User: What surface does the nanobody cover on this target, a MADF domain-containing protein from Polyphaga?

Target: MSRTEKEFITEFIELYKSFPCLWKVKSKEYSDRNVKSQAYDILVEKMQIVDESANRETVVRKINSMRTTYRKELKKVLASERSGAGADDIGICSTLMVL

Starting nanobody: QVQLQESGGGLVQAGGSLRLSCAASGSTDIITTTGWYRQAPGKEREFVAGIDDEDDTIYADSVKGRFTISRDNAKNTVYLQMNSLKPEDTAVYYCAVSIEPSALTPEGFAKSIDYWGQGTQVTVSS

Folding the sequences together gives this model.
């Protein structure tokens, strides 16, 4: 992955983090389809800078890919430390939730 | 888009078994969670079971030990094996999917459902 691609991914992750309605399950905004739709529209525009054909499904695929990678790495860390904390979606260290 | 087609419903005697299938088509690679709901006449739709993309499962208390949810990724199909059926299980069973990350709980899944199937009738005679 080029340095320019890493810079884009970092910016995309930061933008995603600015929309708690997309990941903070306990928030009231998580159930608000209008707030979510507006957030996805902004993420689509960001993605279209590097992929003109991007749509909401493109964004969802990217988010799910990053989430899957993060969960697998977290699972390895927790198994190594024998922690009882488990994977917690309540926003523990929300800055690291999306990587 | 994602489309869902349920099958496997029918008439069965109490104590019998059925296996429901939910076949997904379209953009199936973005599905994170698949689940089953059911609605009996005159009652509210209720959660039955769910399975996520890591094969973790949850069940409603009323079906634990009798129903098993499973996934076959090669066929993009989720199954609900229903054993020891009771007349109270009579309902239309609906497949539902989410494409959003969510906790695998009845509340988290319910808040994130994006697509529904058309339903399949299960009738359990006494």
């Amino acid at each position: 992955m080029s340095r320019t691609e890493k810079e884009f991914i970092t910016e995309f992750i930061e933008l995603y983090k600015s929309f708690p309605c997309l990941w903070k399950v306990k928030s009231k905004e998580y159930s608000d389809r209008n707030v979510k739709s507006q957030a996805y529209d902004i993420l689509v525009e960001k993605m279209q800078i590097v992929d003109e054909s991007a749509n909401r499904e493109t964004v969802v695929r990217k988010i799910n890919s990053m989430r899957t990678t993060y969960r697998k790495e977290l699972k390895k860390v927790l198994a190594s430390e024998r922690s009882g904390a488990g994977a917690d979606d309540i926003g523990i260290c929300s800055t690291l939730m999306v990587l | 888009q994602v489309q869902l087609q349920e099958s496997g419903g029918g008439l069965v005697q109490a104590g019998g078994s059925l296996r429901l299938s939910c076949a997904a088509s379209g953009s199936t690679d973005i599905i994170t969670t698949t689940g089953w709901y059911r609605q009996a006449p005159g009652k509210e739709r209720e959660f039955v079971a769910g399975i996520d993309d890591e094969d973790d499962t949850i069940y409603a208390d009323s079906v634990k030990g009798r129903f098993t949810i499973s996934r076959d990724n090669a066929k993009n199909t989720v199954y609900l094996q229903m054993n020891s059926l009771k007349p109270e299980d009579t309902a239309v069973y609906y497949c539902a999917v989410s494409i959003e990350p969510s906790a695998l709980t009845p509340e988290g899944f319910a808040k994130s459902i994006d697509y529904w199937g058309q339903g399949t009738q299960v009738t359990v005679s006494s």

Model: The site is a largely helical face, where arginines and lysines lie among tyrosines and aliphatic side chains. All structures and outcomes here come from a computer model's assessment of the interface, with nothing measured experimentally. Numbering runs sequentially along each chain rather than following an antibody scheme.

User: What happens with serine in place of Ile99 and glutamate in place of Pro101, in the binder's CDR3?

Model: The starting design, our parent, has no reliable placement, so its contacts are unknown. The variant comes out level with it and is just as hard to place.

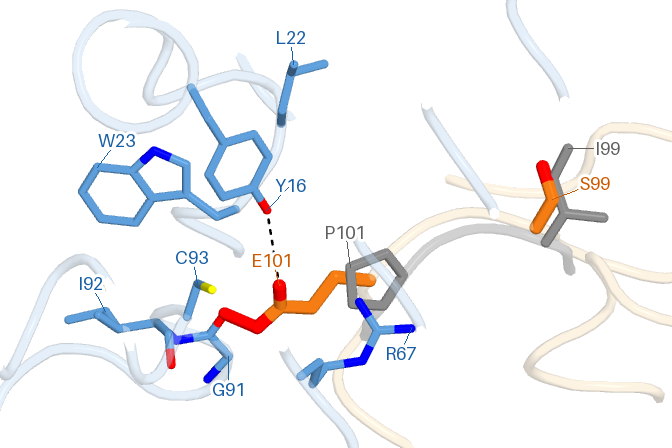
Binder Ser99 and Glu101 are shown with target Leu22, Trp23 and Arg67, with old side chains gray, new ones orange and target residues blue. Only one of the repeated predictions is pictured each time, with dashes for its possible hydrogen bonds; the text follows the consensus of the predictions, so the two can differ.

User: And asparagine in place of Ser112, also in CDR3?

Model: Exchanging these small polar residues leaves the prediction about the same and the pose unresolved. The parent stays.

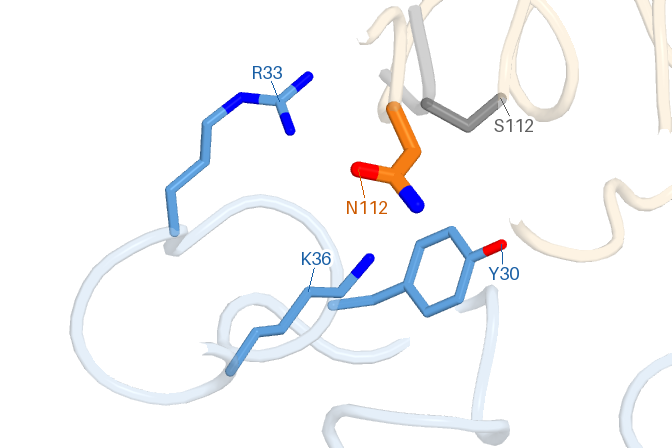
Binder Asn112 appears with target Tyr30, Arg33 and Lys36.

User: What about tryptophan in place of Asp29 in CDR1, with asparagine in place of Pro101?

Model: That pair comes out behind in the prediction and is dropped. Without a trustworthy pose, contacts cannot explain why.

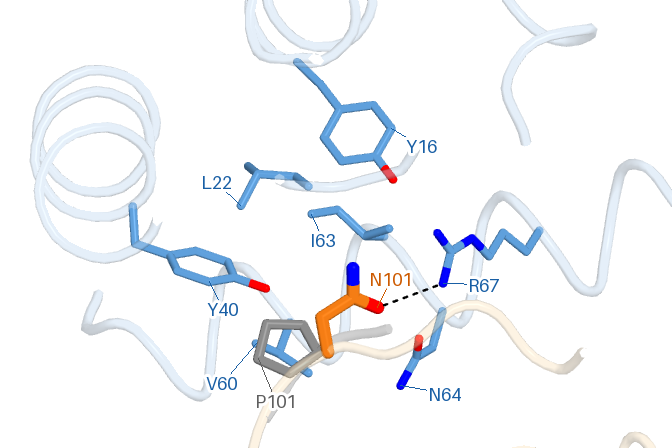
Binder Asn101 is shown with target Tyr40 and Asn64, the old binder overlaid on the new pose.

User: How does glycine in place of Ser102 fare in CDR3?

Model: It roughly ties with the parent and is not kept. The glycine grazes target Val25, Tyr30 and Arg67, apparently too lightly to matter.

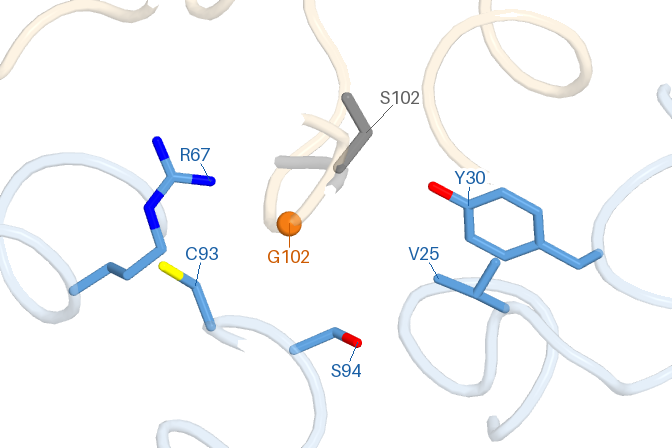
Binder Gly102 is drawn with target Val25, Tyr30 and Arg67.

User: And glutamine in place of Glu100, in the same loop?

Model: Removing the charge makes no appreciable predicted difference. The placement remains uncertain, and glutamate stays.

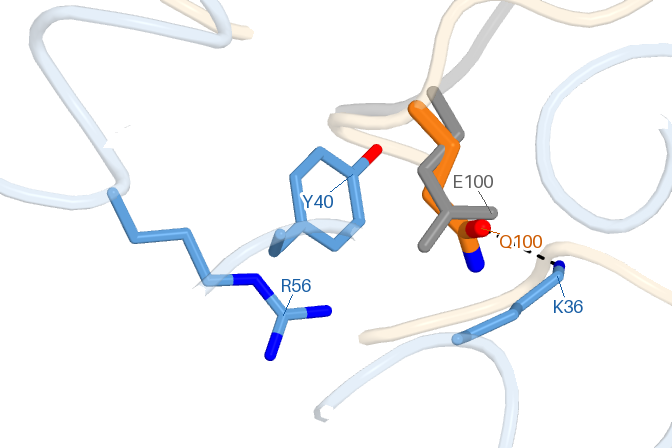
Binder Gln100 appears with target Lys36, Tyr40 and Arg56.

User: What about asparagine in place of Ser102 and proline in place of Ala103?

Model: The prediction hardly moves, so neither is kept. Proline restricts a backbone, but no definite pose emerges.

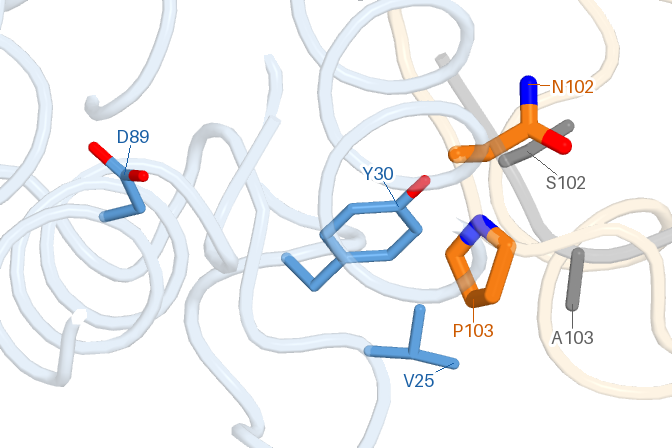
Binder Asn102 and Pro103 are shown with target Val25 and Tyr30.

User: Suppose we put glutamate in place of Ile30, lysine in place of Glu54, tyrosine in place of Ile99 and methionine in place of Glu100?

Model: This trial spans all three CDRs. The variant is less likely to bind, by the model, and is discarded, with no dependable pose to suggest a cause.

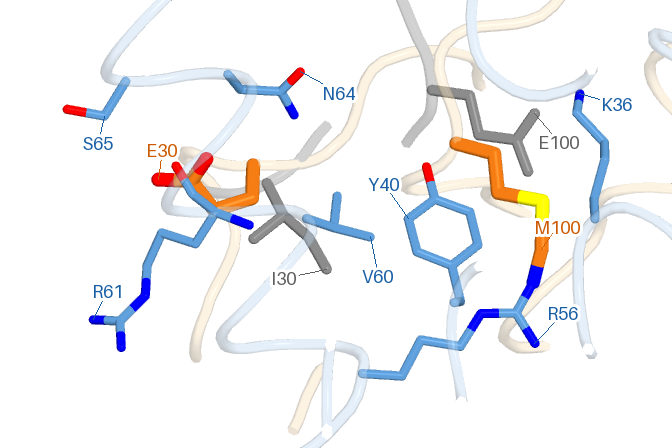
Binder Met100 and Glu30 appear with target Tyr40, Val60 and Arg61.

User: What about serine in place of Asp56, phenylalanine in place of both Pro101 and Ser102, and arginine in place of Ala110?

Model: These CDR2 and CDR3 substitutions finish even with the parent, which stays. The added aromatic rings do not settle the placement.

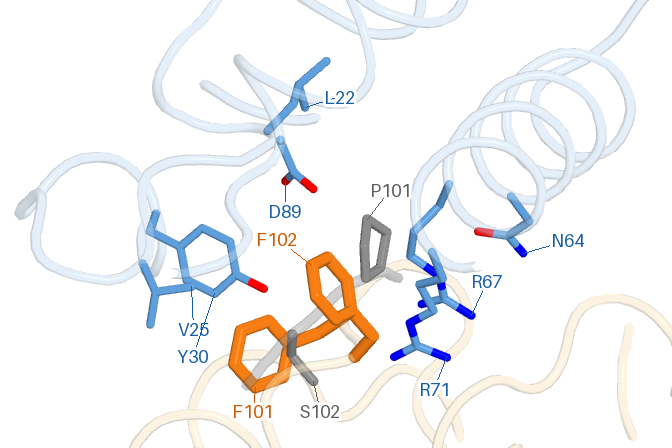
Binder Phe101 and Phe102 are drawn with target Leu22, Tyr30 and Arg67.

User: And lysine in place of Ser27 in CDR1, with proline in place of Glu100?

Model: The prediction puts this variant behind, so it is set aside. Extra positive charge may suit a basic surface poorly, but there are no reliable contacts to check.

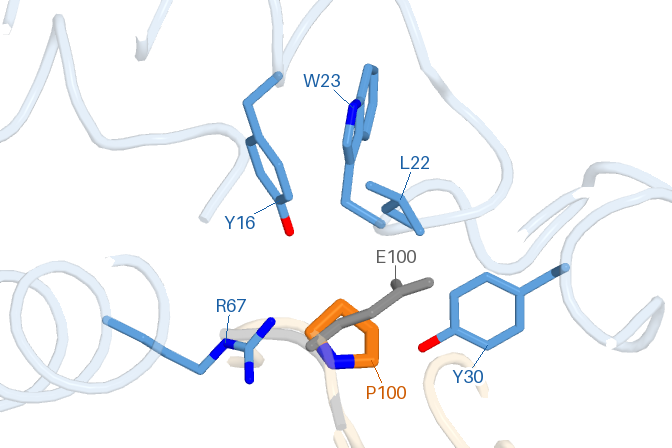
Binder Pro100 appears with target Trp23 and Tyr30, the old binder overlaid on the new pose.

User: What about valine in place of Thr32 in CDR1 and leucine in place of Ser112?

Model: Neither old residue has assignable contacts. The pair comes out far ahead in the prediction and becomes the parent. A pose now emerges, with binder Leu112 resting against target Tyr30 and binder Val32 brushing target Asn64 and Arg67. Leucine plausibly gives the ring a nonpolar partner that serine and asparagine cannot, though this trial does not separate the two substitutions.

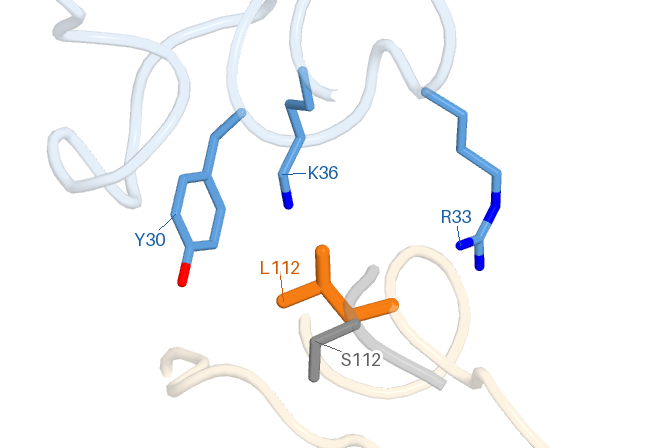
Binder Leu112 is shown with target Tyr30, Arg33 and Lys36.

User: Within CDR3, what about serine in place of Thr105, aspartate in place of Gly108, asparagine in place of Lys111 and leucine in place of Ile113?

Model: The first two have no consistent target contact. Lys111 lies against target Ser31, and the backbone of Ile113 hydrogen-bonds to target Arg33. The variant falls far behind in the prediction and is rejected. Its pose becomes uncertain, perhaps because losing glycine or changing side-chain branching reshapes the loop.

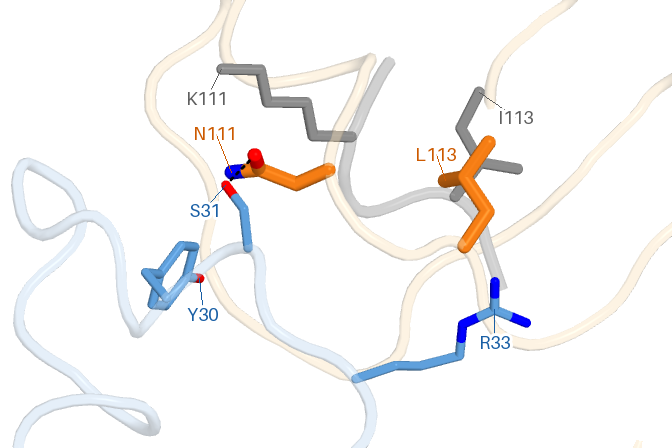
Binder Asn111 and Leu113 appear with target Tyr30, Ser31 and Arg33.

User: And glutamate in place of Lys111 alone?

Model: The lysine leans on target Ser31. With glutamate, the design is less likely to bind, by the model, so lysine stays. Glutamate keeps that contact and even adds a hydrogen bond to the serine, so the contacts do not explain the decline.

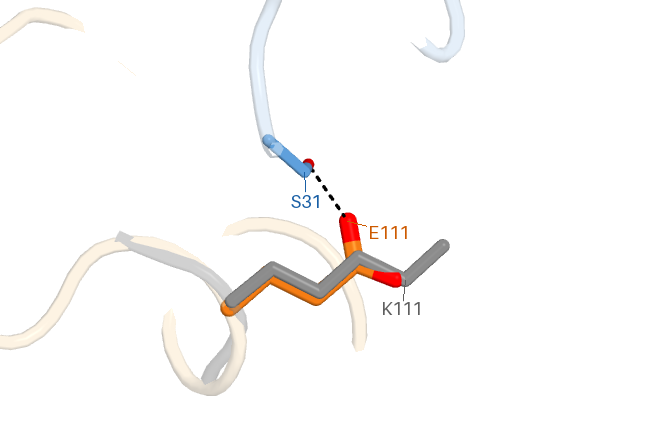
Binder Glu111 is drawn with target Ser31.

User: What about arginine in place of Ala110 and serine in place of Leu112?

Model: Ala110 has no regular partner, while Leu112 sits against target Tyr30. This comes out far behind in the prediction, and the parent stands. Ser112 only skims the ring, Arg110 finds no lasting contact, and binder Glu100 loses its hydrogen bond to target Tyr40. Lost leucine packing is the likelier cause, although the arginine is not tested separately.

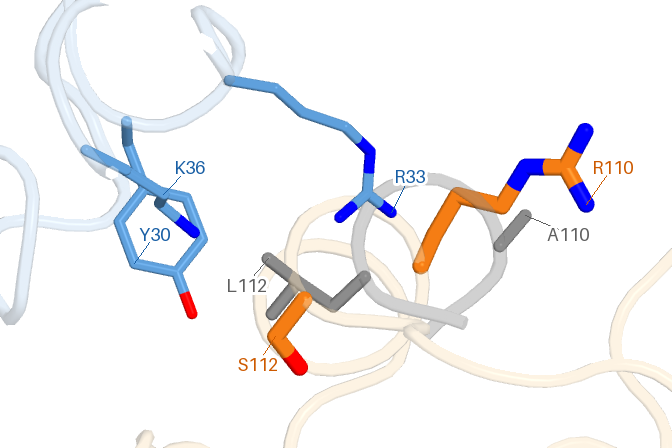
Binder Ser112 and Arg110 appear with target Tyr30, Arg33 and Lys36.

User: And glutamate in place of Ala110?

Model: The alanine makes no persistent contact, and replacing it leaves the prediction essentially unchanged. Glutamate does not engage the target either and is not kept. An acid probably needs a partner within reach to help.

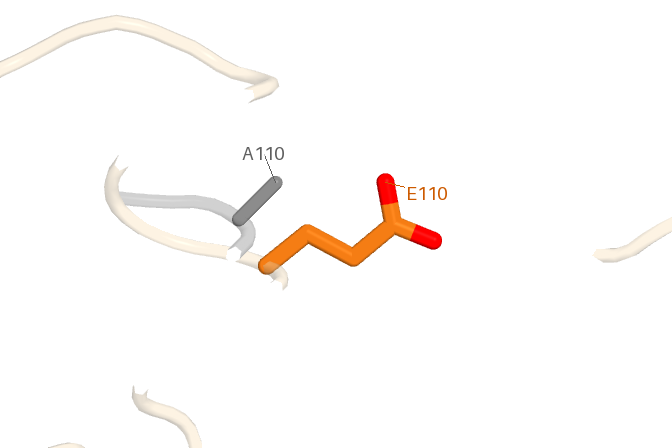
Binder Glu110 is shown, with no target residue near enough to draw.

User: What does proline in place of Ser102 do?

Model: The serine lightly touches target Val25. Proline comes out ahead in the prediction and joins the parent. Its contact with that valine is equally faint, so the gain may come from stiffening the loop beside binder Pro101.

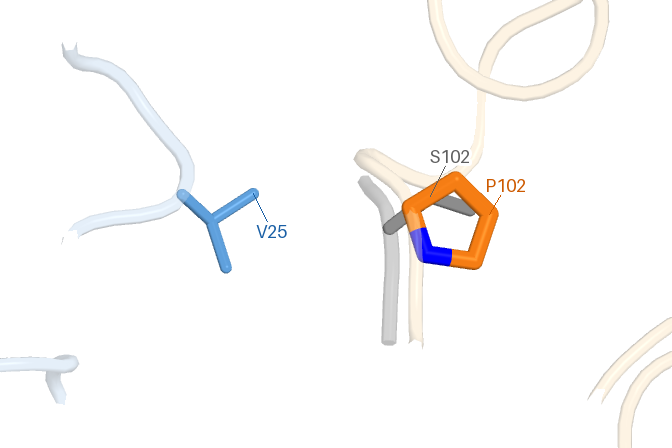
Binder Pro102 appears with target Val25.

User: What about serine in place of Asp56, phenylalanine in place of Leu104, arginine in place of Ala110 and valine in place of Ile113?

Model: Only Ile113 consistently meets the target, through its backbone hydrogen bond to target Arg33. The combination is more likely to bind, by the model, and all four are carried forward. Val113 keeps that bond and the others still lack steady partners, so the contacts neither explain the gain nor single out a substitution.

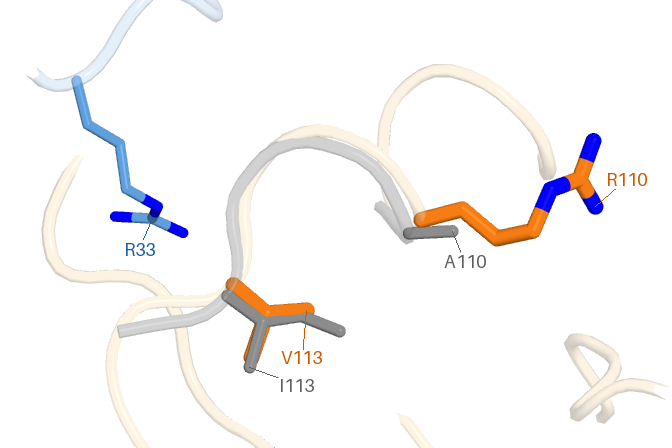
Binder Val113 and Arg110 are drawn with target Arg33.

User: And asparagine in place of Asp29, lysine in place of Glu54, serine in place of Ile99 and arginine in place of Pro101?

Model: Asp29 forms a salt bridge with target Arg61, Glu54 grazes target Arg71 and Lys75, and Ile99 rests on target Val60. Pro101 lies against target Arg67, its backbone hydrogen-bonding to target Tyr30. The prediction puts the variant far behind, and it is discarded. It has no reliable pose. Removing acids and adding bases near positive residues probably causes repulsion, while serine gives up nonpolar bulk.

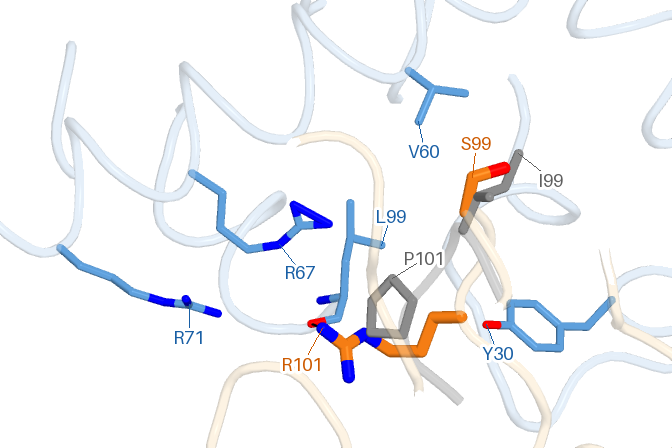
Binder Arg101 and Ser99 appear with target Tyr30, Val60 and Arg67.

User: What about valine in place of Ile99, asparagine in place of Glu100, tyrosine in place of Pro102 and histidine in place of Lys111?

Model: Ile99 meets target Val60. Glu100 forms a salt bridge with target Lys36 and both touches and hydrogen-bonds to target Tyr40. Pro102 and Lys111 just reach target Val25 and Ser31, respectively. This variant is far less likely to bind, by the model, and is not kept. Its placement becomes uncertain, possibly through losing both the acid's partners and the proline's rigidity.

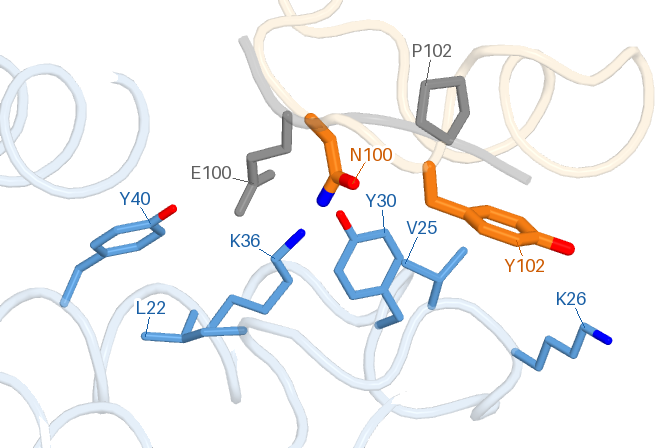
Binder Tyr102 and Asn100 are shown with target Val25, Lys36 and Tyr40, the variant overlaid on the parent's pose.

User: And tyrosine in place of Leu112?

Model: The leucine nestles against target Tyr30. Tyrosine comes out far behind in the prediction, so leucine stays. The new ring still meets target Tyr30 and also reaches target Ser31, so wider contact is no guarantee of improvement. A larger, flat side chain with a polar tip may fit this spot less well.

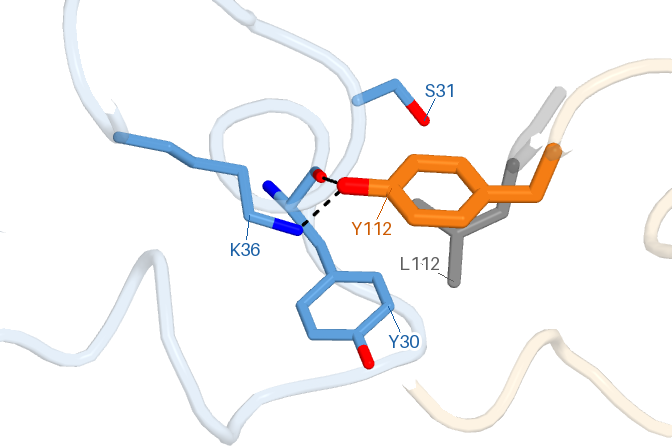
Binder Tyr112 appears with target Tyr30, Ser31 and Lys36.

User: Which design is best overall, and what does this target want?

Model: The best is the current parent: QVQLQESGGGLVQAGGSLRLSCAASGSTDIIVTTGWYRQAPGKEREFVAGIDDEDSTIYADSVKGRFTISRDNAKNTVYLQMNSLKPEDTAVYYCAVSIEPPAFTPEGFRKLVDYWGQGTQVTVSS

It carries Val32, Ser56, Pro102, Phe104, Arg110, Leu112 and Val113. It comes out far ahead of the start in the prediction, with moderate confidence in its interface.

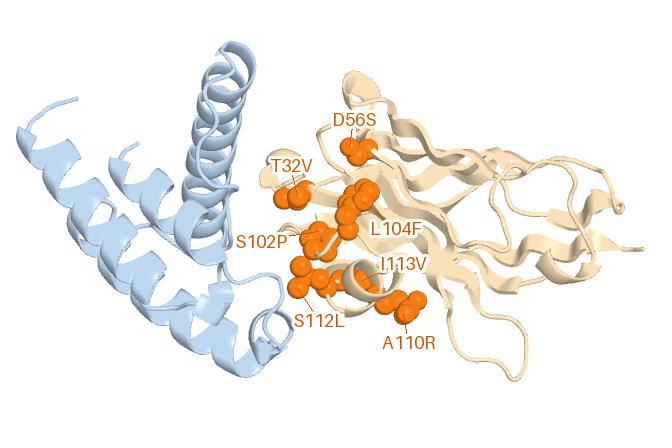
The final complex shows the target in pale blue and the binder in pale orange, with side chains that differ from the start as orange spheres.

The predictions favor a medium-sized aliphatic side chain at binder position 112, with leucine against target Tyr30, and proline at binder position 102. Single substitutions support both, as well as lysine over glutamate at 111.

Other preferences rest mainly on the modelled pose. Binder acids meet target bases: Asp29 with Arg61, Asp53 with Arg71, Glu100 with Lys36, and Asp114 with Arg33. Binder Ile30 and Ile99 give target Val60 nonpolar cover. Hydrogen bonds link binder Gln1 and Ser27 to target Glu57, and the backbones of binder Pro101 and Val113 to target Tyr30 and Arg33.

The predictions favor keeping those acids and nonpolar contacts, and avoiding serine or tyrosine at 112 and combinations that bring positive charge toward the target's arginines.